Q: The target is a DUF192 domain-containing protein from Betaproteobacteria, with this sequence: MRNSSVLRGLFVAALVWASPAVPACAQELKTVELGIAGHRLVAEVAATQATRTTGLMNRFSLKPDHGMLFVFPEEQPMAFWMHNTYVPLSIAFIAADGHILNIEDMAPLTESTHPSRGQALYALEMKKGWFAERGISAGAQIEGIDKAPKARE

The binder is a nanobody that starts as: EVQLLESGGGEVQPGGSLRLSCAASGFTVSSNHMSWYRQAPGKQREWVSVIFIDGLTLYAESVKGRFTISRDNAKNTLYLQMSSLRAEDTAVYYCVRLGRSIRYFVGDTADYWGQGTLVTVKP

The two are predicted to dock like this:
């Protein structure tokens, strides 16, 4: 937890609030509801170069059934790693037609590369184990992905 | 300080082979993600292949099975072995060092480009 000595002066008044703070960046991302094999999730959508670069870096937890959907402007091979990323994650690489190509588990703060098996248009990051616990594997179709915001550069 | 010097381009018949080399100085090839890009006349630059620090390689679909990226750490040199060349492979080929601070590879992550070497596949 952070220091409660945020201001020397006084309340505070401005702010405020002892609590301020929901992180501002999280409030700027749109979300999309997705379904996979009868399981629902909510993903923040990273559809710009800036938001994709940030990803889930410096996050210390995720809500249950919450993750991040990375949306790219065109299908291509891709790879991810866990630079500055503290939450253990599983990543699903997803083709343009919405099916999962492969799923990789990624350990916090590692720089091992995790590649797509083929050309992907999306990557979906969830808490590590989320897919396996639900019996979701390569070939599964993602429902609702067509409703996600398109990449904007 | 940083230099990427490509060589090995030239004219070749369809079905032929070439090996491109990229001599690097000012940094260590094996400590960086390295890539090849190309630009055909009148087209945008396109990604060809990457080799990551851990040795994993990826290829654009158009070259998979025909091109092989590799490196020689003792010579600090990146290679692209090209075989079964086709007219559509005609392009200037660039050696590229990729930035390291980002969480993913796809698209415009290059932080340093070589001067390029021309490969021409005759009809």
């Amino acid at each position: 937890m952070r220091n409660s000595s945020v201001l020397r002066g006084l309340f505070v008044a401005a702010l405020v609030w002892a609590s301020p703070a929901v992180p501002a960046c999280a409030q700027e991302l749109k979300t999309v509801e997705l379904g996979i094999a009868g399981h629902r999730l909510v993903a923040e959508v990273a559809a710009t170069q800036a938001t994709r670069t940030t990803g889930l870096m410096n996050r210390f937890s995720l809500k249950p059934d919450h993750g991040m959907l990375f949306v790219f402007p065109e299908e291509q091979p891709m790879a991810f790693w866990m630079h500055n990323t503290y939450v253990p994650l599983s990543i699903a690489f997803i083709a343009a037609d919405g099916h999962i190509l492969n799923i990789e588990d990624m350990a916090p703060l590692t720089e091992s590369t995790h590649p797509s098996r083929g050309q992907a248009l999306y990557a979906l990051e969830m808490k590590k184990g989320w897919f396996a616990e639900r019996g979701i594997s390569a070939g599964a179709q993602i429902e609702g992905i067509d409703k996600a915001p398109k990449a904007r550069e | 300080e940083v230099q990427l010097l490509e060589s090995g381009g030239g004219e070749v018949q369809p079905g032929g082979s070439l090996r491109l080399s990229c001599a690097a100085s000012g940094f260590t090839v094996s400590s960086n993600h390295m890539s090849w890009y190309r630009q055909a006349p009148g087209k945008q630059r396109e990604w060809v292949s990457v080799i990551f620090i851990d040795g994993l390689t990826l290829y654009a679909e158009s070259v998979k099975g025909r091109f092989t990226i590799s490196r020689d750490n003792a010579k600090n040199t990146l290679y692209l072995q090209m075989s079964s060349l086709r007219a559509e492979d005609t392009a200037v080929y660039y050696c590229v060092r990729l930035g390291r601070s980002i969480r993913y590879f796809v698209g415009d992550t290059a932080d340093y480009w070589g001067q390029g070497t021309l490969v021409t596949v005759k009809p």

Where do they meet?

A: Mostly on target loops, especially F72 to H83 and around T113, with helical residues R52 and T53 and strand residue E125 alongside. The binder's CDR3 pairs its backbone with target A79 and W81, while CDR2 lies against target T113. Numbering is sequential along each chain, with no antibody scheme. All structures and binding effects here come from computation, not measurement.

Q: Each trial mutates the best design so far, the parent. What does G107R do?

A: Binder G107, in CDR3, only grazes target Q76. With arginine, predicted binding is stronger, and this becomes the parent. R107 forms a salt bridge with target E74 and a backbone hydrogen bond to Q76, although binder Y104 loses its hydrogen bond to target R52. Better polar contact with this loop probably accounts for the gain.

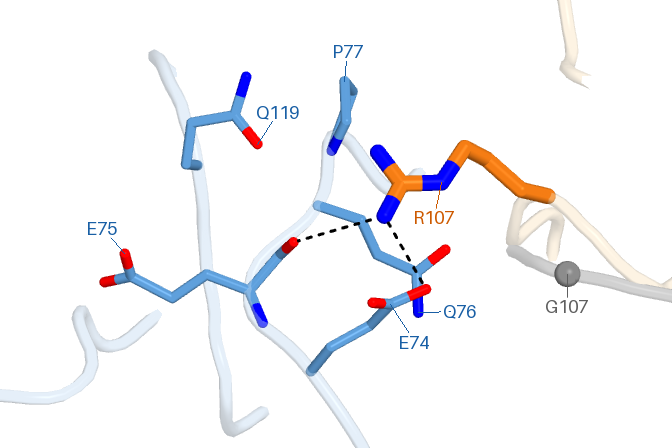
G107R beside target E74 and Q76, with the old side chain gray, the new one orange and target residues blue. Each close-up shows one of several predicted models, with close polar atoms joined by dashes; only those that persist from model to model count as bonds in the text.

Q: What about R103Y, also in CDR3?

A: R103 lies against target M57 and T85, hydrogen-bonds to T85 and the W81 backbone, and forms a salt bridge with E125. Tyrosine is inferior by the score, so arginine stays. The new residue keeps the backbone pairing, hydrogen-bonds to target E125 and reaches G55, F70 and F80. Despite those contacts, a broad, rigid ring may fit this pocket poorly.

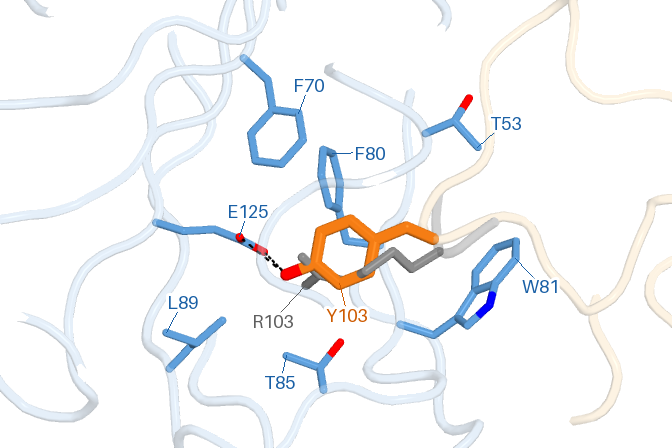
R103Y among target F70, F80, T85 and E125.

Q: And F105I?

A: F105, in CDR3, rests on target W81 and pairs its backbone with A79. Predicted binding weakens, and the mutation is dropped. Isoleucine keeps both interactions and also touches the A79 residue more closely, so the contacts alone do not explain the loss. An aromatic face may suit this surface better than a small branched chain.

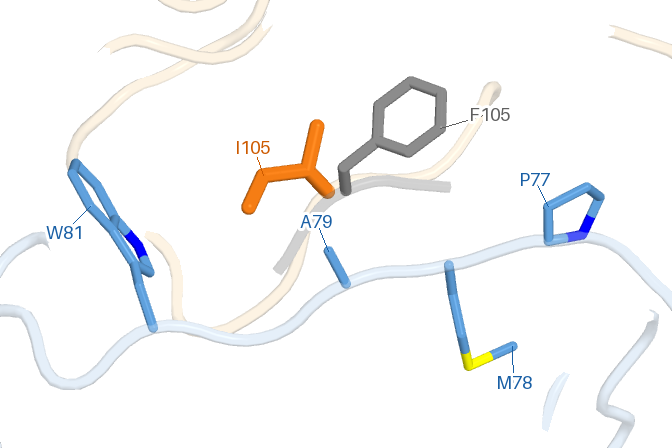
F105I next to target A79 and W81.

Q: How does the pair S101L+R107L fare?

A: S101, in CDR3, skims target M57 and H83, while R107 bonds to E74 and Q76. The pair is inferior to the parent by the score and is set aside. Neither leucine makes much contact, and the salt bridge and backbone hydrogen bond at 107 disappear. That loss is a plausible cause, though this trial cannot separate the mutations.

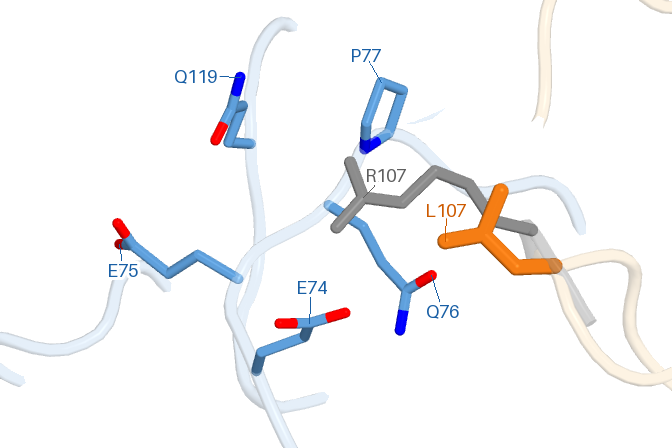
R107L near target E74 and Q76.

Q: What happens with I102M?

A: In the parent, CDR3 residue I102 touches target T53 and hydrogen-bonds through its backbone to W81. Predicted binding is about the same, so isoleucine remains. Methionine reproduces both contacts, which suggests that side-chain shape matters little here.

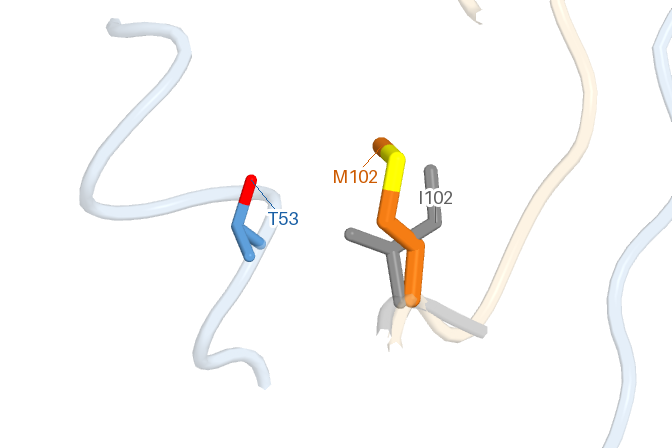
I102M beside target T53.

Q: And F52V+R103K?

A: F52, in CDR2, covers target A79, W81 and T113, and R103 engages M57, W81, T85 and E125. Predicted binding is far weaker, and the parent stands. The variant cannot be placed reliably on the target, so its contacts are unknown. Shortening both side chains may loosen neighboring parts of the interface together, but neither mutation can be blamed alone.

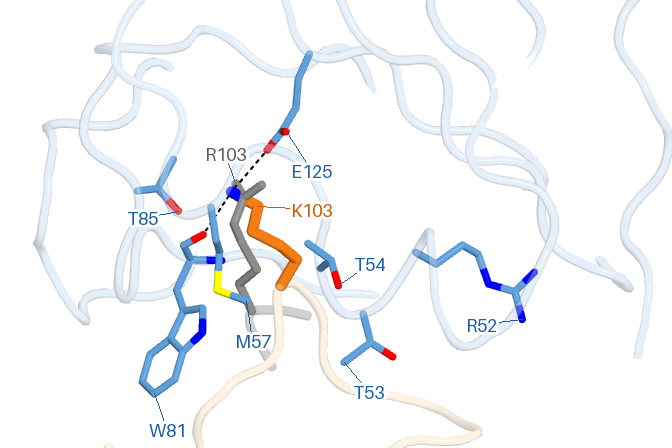
R103K with target M57, W81, T85 and E125.

Q: What does F105W do?

A: F105 has its ring on target W81 and its backbone paired with A79. Tryptophan is superior by the score and is carried forward. It preserves those contacts and extends over target P77 and M78, while binder L56 gains contact with target T113. The larger ring probably covers more of this nonpolar stretch of loop.

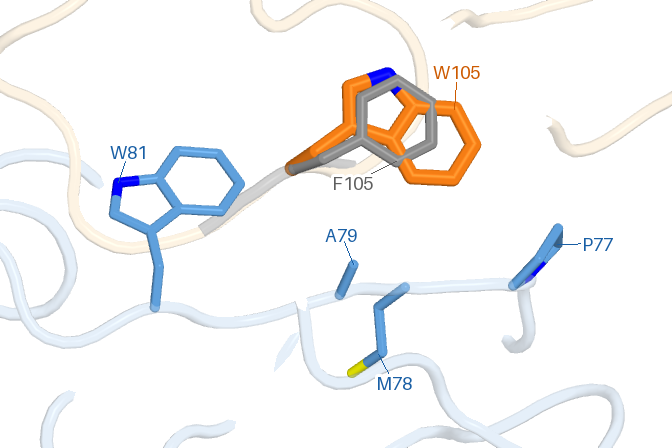
F105W against target P77, M78, A79 and W81.

Q: How about D54G, in CDR2?

A: D54 sits against target T113, hydrogen-bonding to its side chain and backbone. Glycine gives weaker predicted binding and is not kept. It has no stable contact with the target, and binder F52 also comes away from target W81. The aspartate's carboxylate probably helps anchor CDR2.

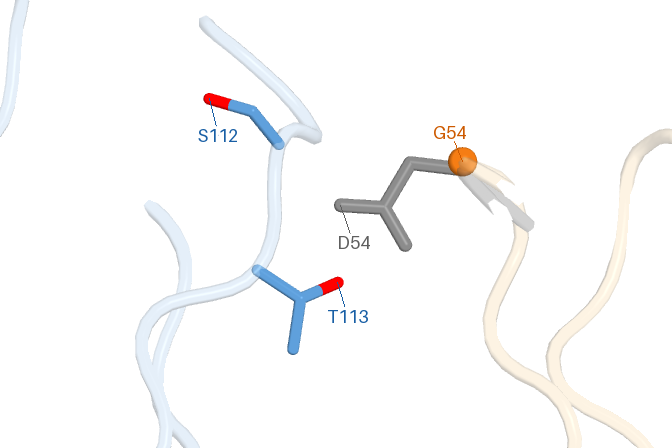
D54G beside target S112 and T113.

Q: And Y104G, in CDR3?

A: In this parent, Y104 lies against target R52, F72 and F80 and hydrogen-bonds to R52. The variant is inferior by the score, so tyrosine stays. Glycine only brushes target A79, F80 and W81. Binder R103 picks up contacts with target T53 and F80, but these apparently cannot replace a ring nestled among aromatic neighbors.

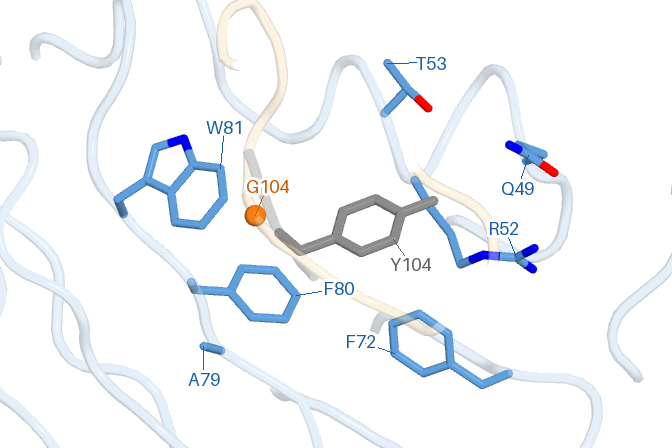
Y104G among target R52, F72 and F80.

Q: What comes of R100T?

A: R100, in CDR3, makes only glancing contact with target H83. Predicted binding is essentially unchanged, and the parent is retained. Threonine is just as peripheral, so the arginine's length and charge seem to add little.

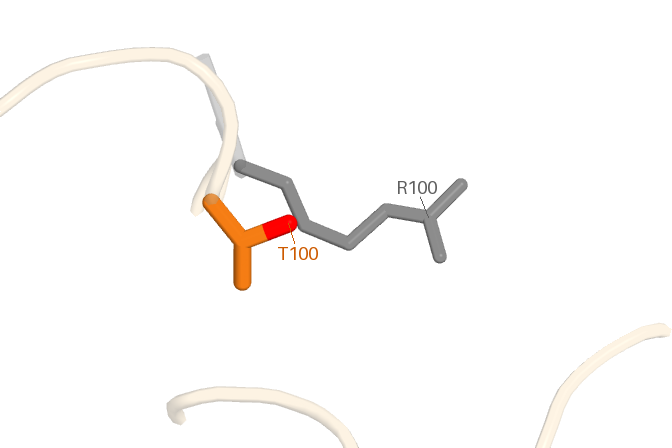
R100T, with no target residue close enough to be drawn.

Q: What about R103I?

A: R103 has its salt bridge to target E125, hydrogen bonds to T85 and W81, and contact with M57. Isoleucine is about level by the score, so the parent keeps arginine. I103 retains the backbone pairing with target W81 and nestles against T53, M57 and F70. The side-chain polar bonds go, as does binder I102's bond to target W81. Nonpolar packing seems able to compensate, so tyrosine's trouble is more likely shape than missing charge.

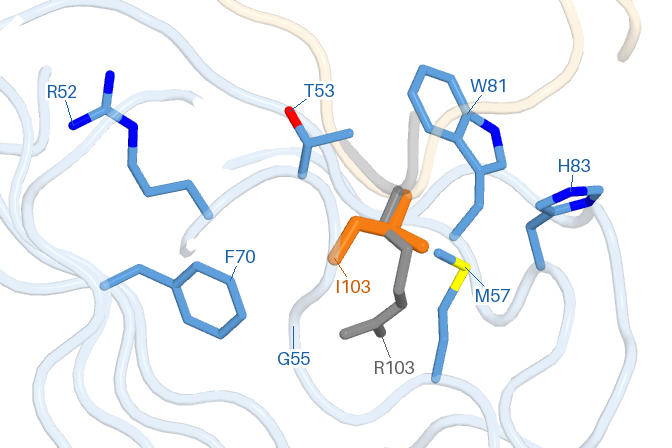
R103I among target T53, M57, F70 and W81.

Q: And S101L by itself?

A: S101 scarcely reaches target M57 and H83. Leucine strengthens predicted binding and joins the parent. It settles against target H83, and binder R100 gains a backbone hydrogen bond to target W81, although binder F52 and L56 lose contact with W81 and T113, respectively. Covering the histidine probably helps. This also points to R107L as the liability in the earlier pair, though the parent differs.

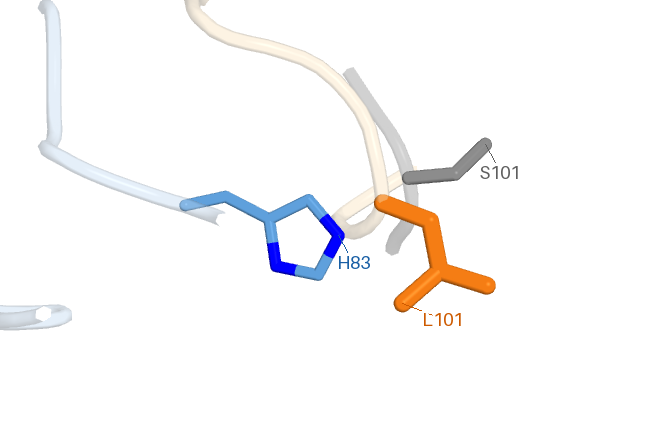
S101L beside target H83.

Q: What does G99D+L101Y do?

A: G99, in CDR3, just grazes target W81, and L101 rests on H83. The pair is superior by the score and becomes the parent. D99 still hardly touches target W81, Y101 stays on H83, and binder R103 gains a backbone pairing with target T53. Tyrosine may suit the histidine ring, or the loop may sit better, but the credit cannot be divided.

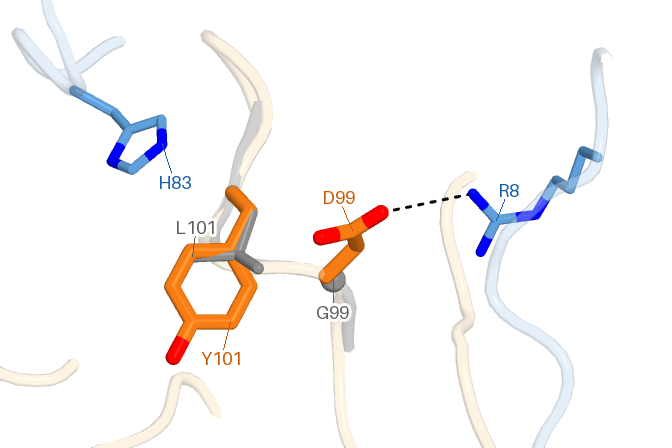
G99D+L101Y with target R8 and H83.

Q: How does W105T fare?

A: W105 spans target P77, M78 and W81 and pairs its backbone with A79. Predicted binding is far weaker with threonine, so tryptophan remains. Only the backbone pairing survives at this position, and binder R103 loses its bond to target T53. New contacts elsewhere, with target P77 and Q49, do not make up for it. Broad aromatic coverage again appears important at 105.

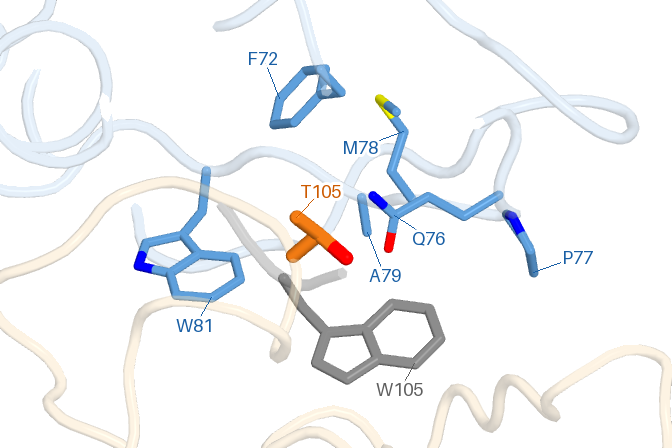
W105T against target P77, M78, A79 and W81.

Q: And I102S+A110Y, both in CDR3?

A: I102 touches target T53 and bonds through its backbone to W81, while A110 has no lasting target contact. Predicted binding hardly moves, and neither mutation is adopted. Serine keeps both contacts and Y110 stays off the target, though binder Y104 loses touch with target T53. As with methionine, position 102 seems to work mainly through its backbone.

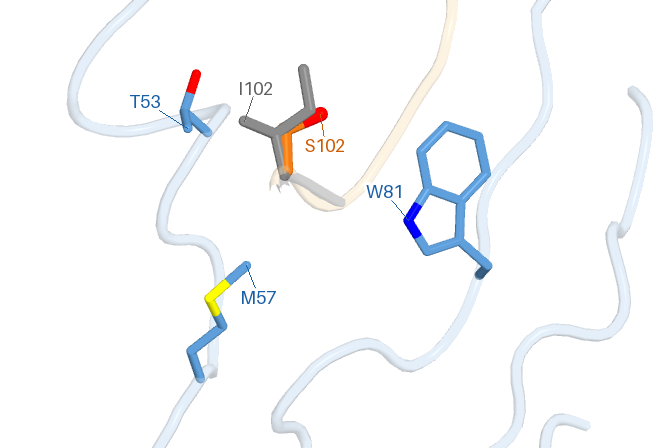
I102S near target T53, M57 and W81.

Q: What happens with R103Y+R107K?

A: R103 bonds to target T53, W81, T85 and E125, and R107 to E74 and Q76. The pair is far inferior by the score and is discarded. Lysine preserves the bonds at 107. Tyrosine hydrogen-bonds to target E125 but loses the T53 pairing, and binder R100, Y101 and Y104 lose contacts with target W81, H83 and T53, respectively. The ring may be displacing the loop, consistent with R103Y alone, but a cost from lysine cannot be excluded.

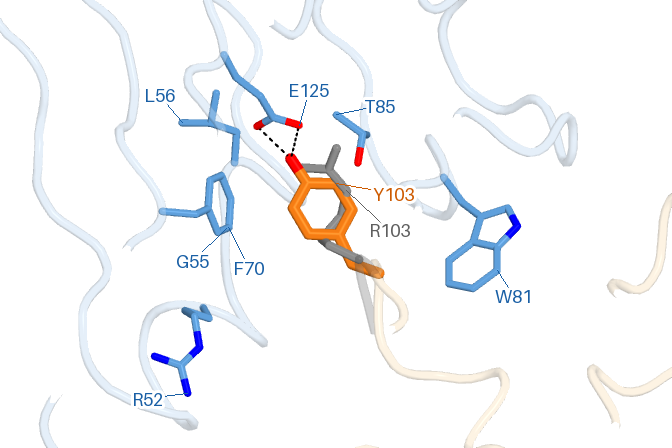
R103Y among target G55, F70, W81, T85 and E125.

Q: What about D99N?

A: D99 has only a faint contact with target W81. The two designs are comparable by the score, and aspartate stays. Asparagine makes equally little contact, suggesting that negative charge is not needed here.

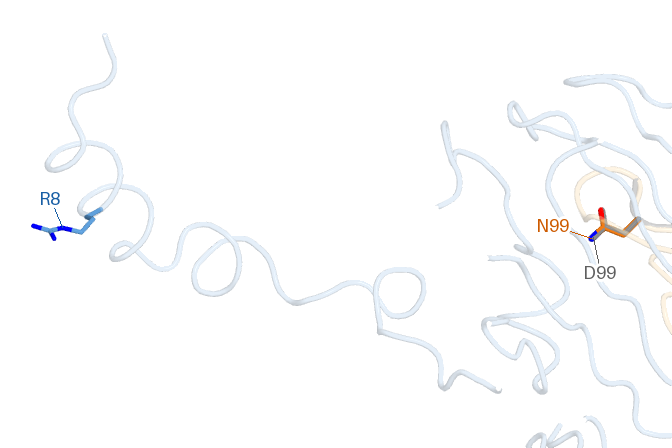
D99N with target R8.

Q: And R107N?

A: R107 forms a salt bridge with target E74, leans on Q76 and bonds to it through the backbone. Predicted binding stays about the same, leaving the parent in place. Asparagine keeps only the backbone hydrogen bond. That bond, which glycine and leucine lack, may therefore matter more than the salt bridge.

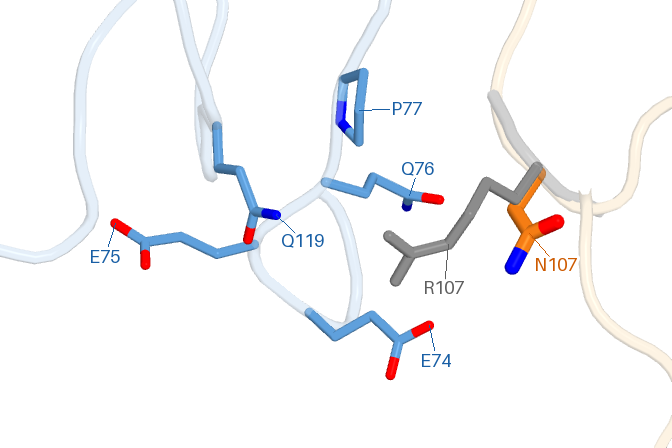
R107N beside target E74 and Q76.

Q: Which design is best overall?

A: The one carrying G99D+S101Y+F105W+G107R. Its predicted binding is far stronger than the starting design's, and its interface is modelled with confidence. Its sequence is: EVQLLESGGGEVQPGGSLRLSCAASGFTVSSNHMSWYRQAPGKQREWVSVIFIDGLTLYAESVKGRFTISRDNAKNTLYLQMSSLRAEDTAVYYCVRLDRYIRYWVRDTADYWGQGTLVTVKP

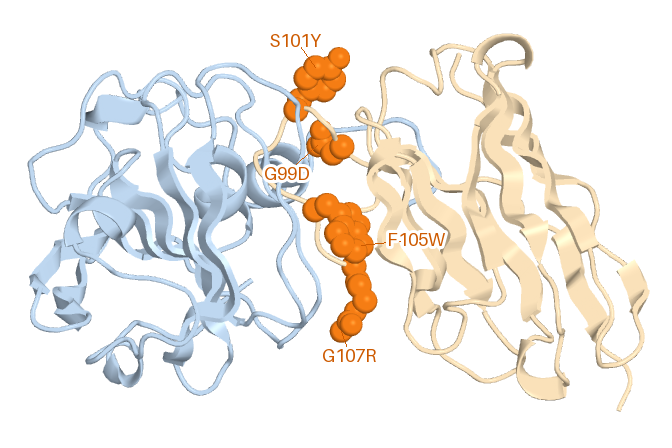
The whole final complex, with the target pale blue, the binder pale orange and side chains that differ from the start as orange spheres.

Q: What does this target want from a binder?

A: The predictions favor a CDR3 that pairs its backbone with target A79 and W81 and covers the surrounding surface with large side chains. Binder position 105 does best with tryptophan across target P77, M78 and W81. Binder 104 favors keeping tyrosine against target R52, F72 and F80, and binder 101 a bulky residue, leucine or tyrosine, on target H83.

At binder 103, either arginine's polar bonds or isoleucine's packing serves. At 107, arginine or asparagine supports the backbone bond to target Q76. In CDR2, the predictions favor retaining D54 on target T113. Binder positions 99, 100 and 102 look more tolerant, at least for the substitutions tried.

The changes to avoid are a smaller, nonaromatic residue at 105, tyrosine at 103, glycine at 54, 104 or 107, and probably leucine at 107. F52V+R103K is also strongly disfavored in the predictions, though only as a pair.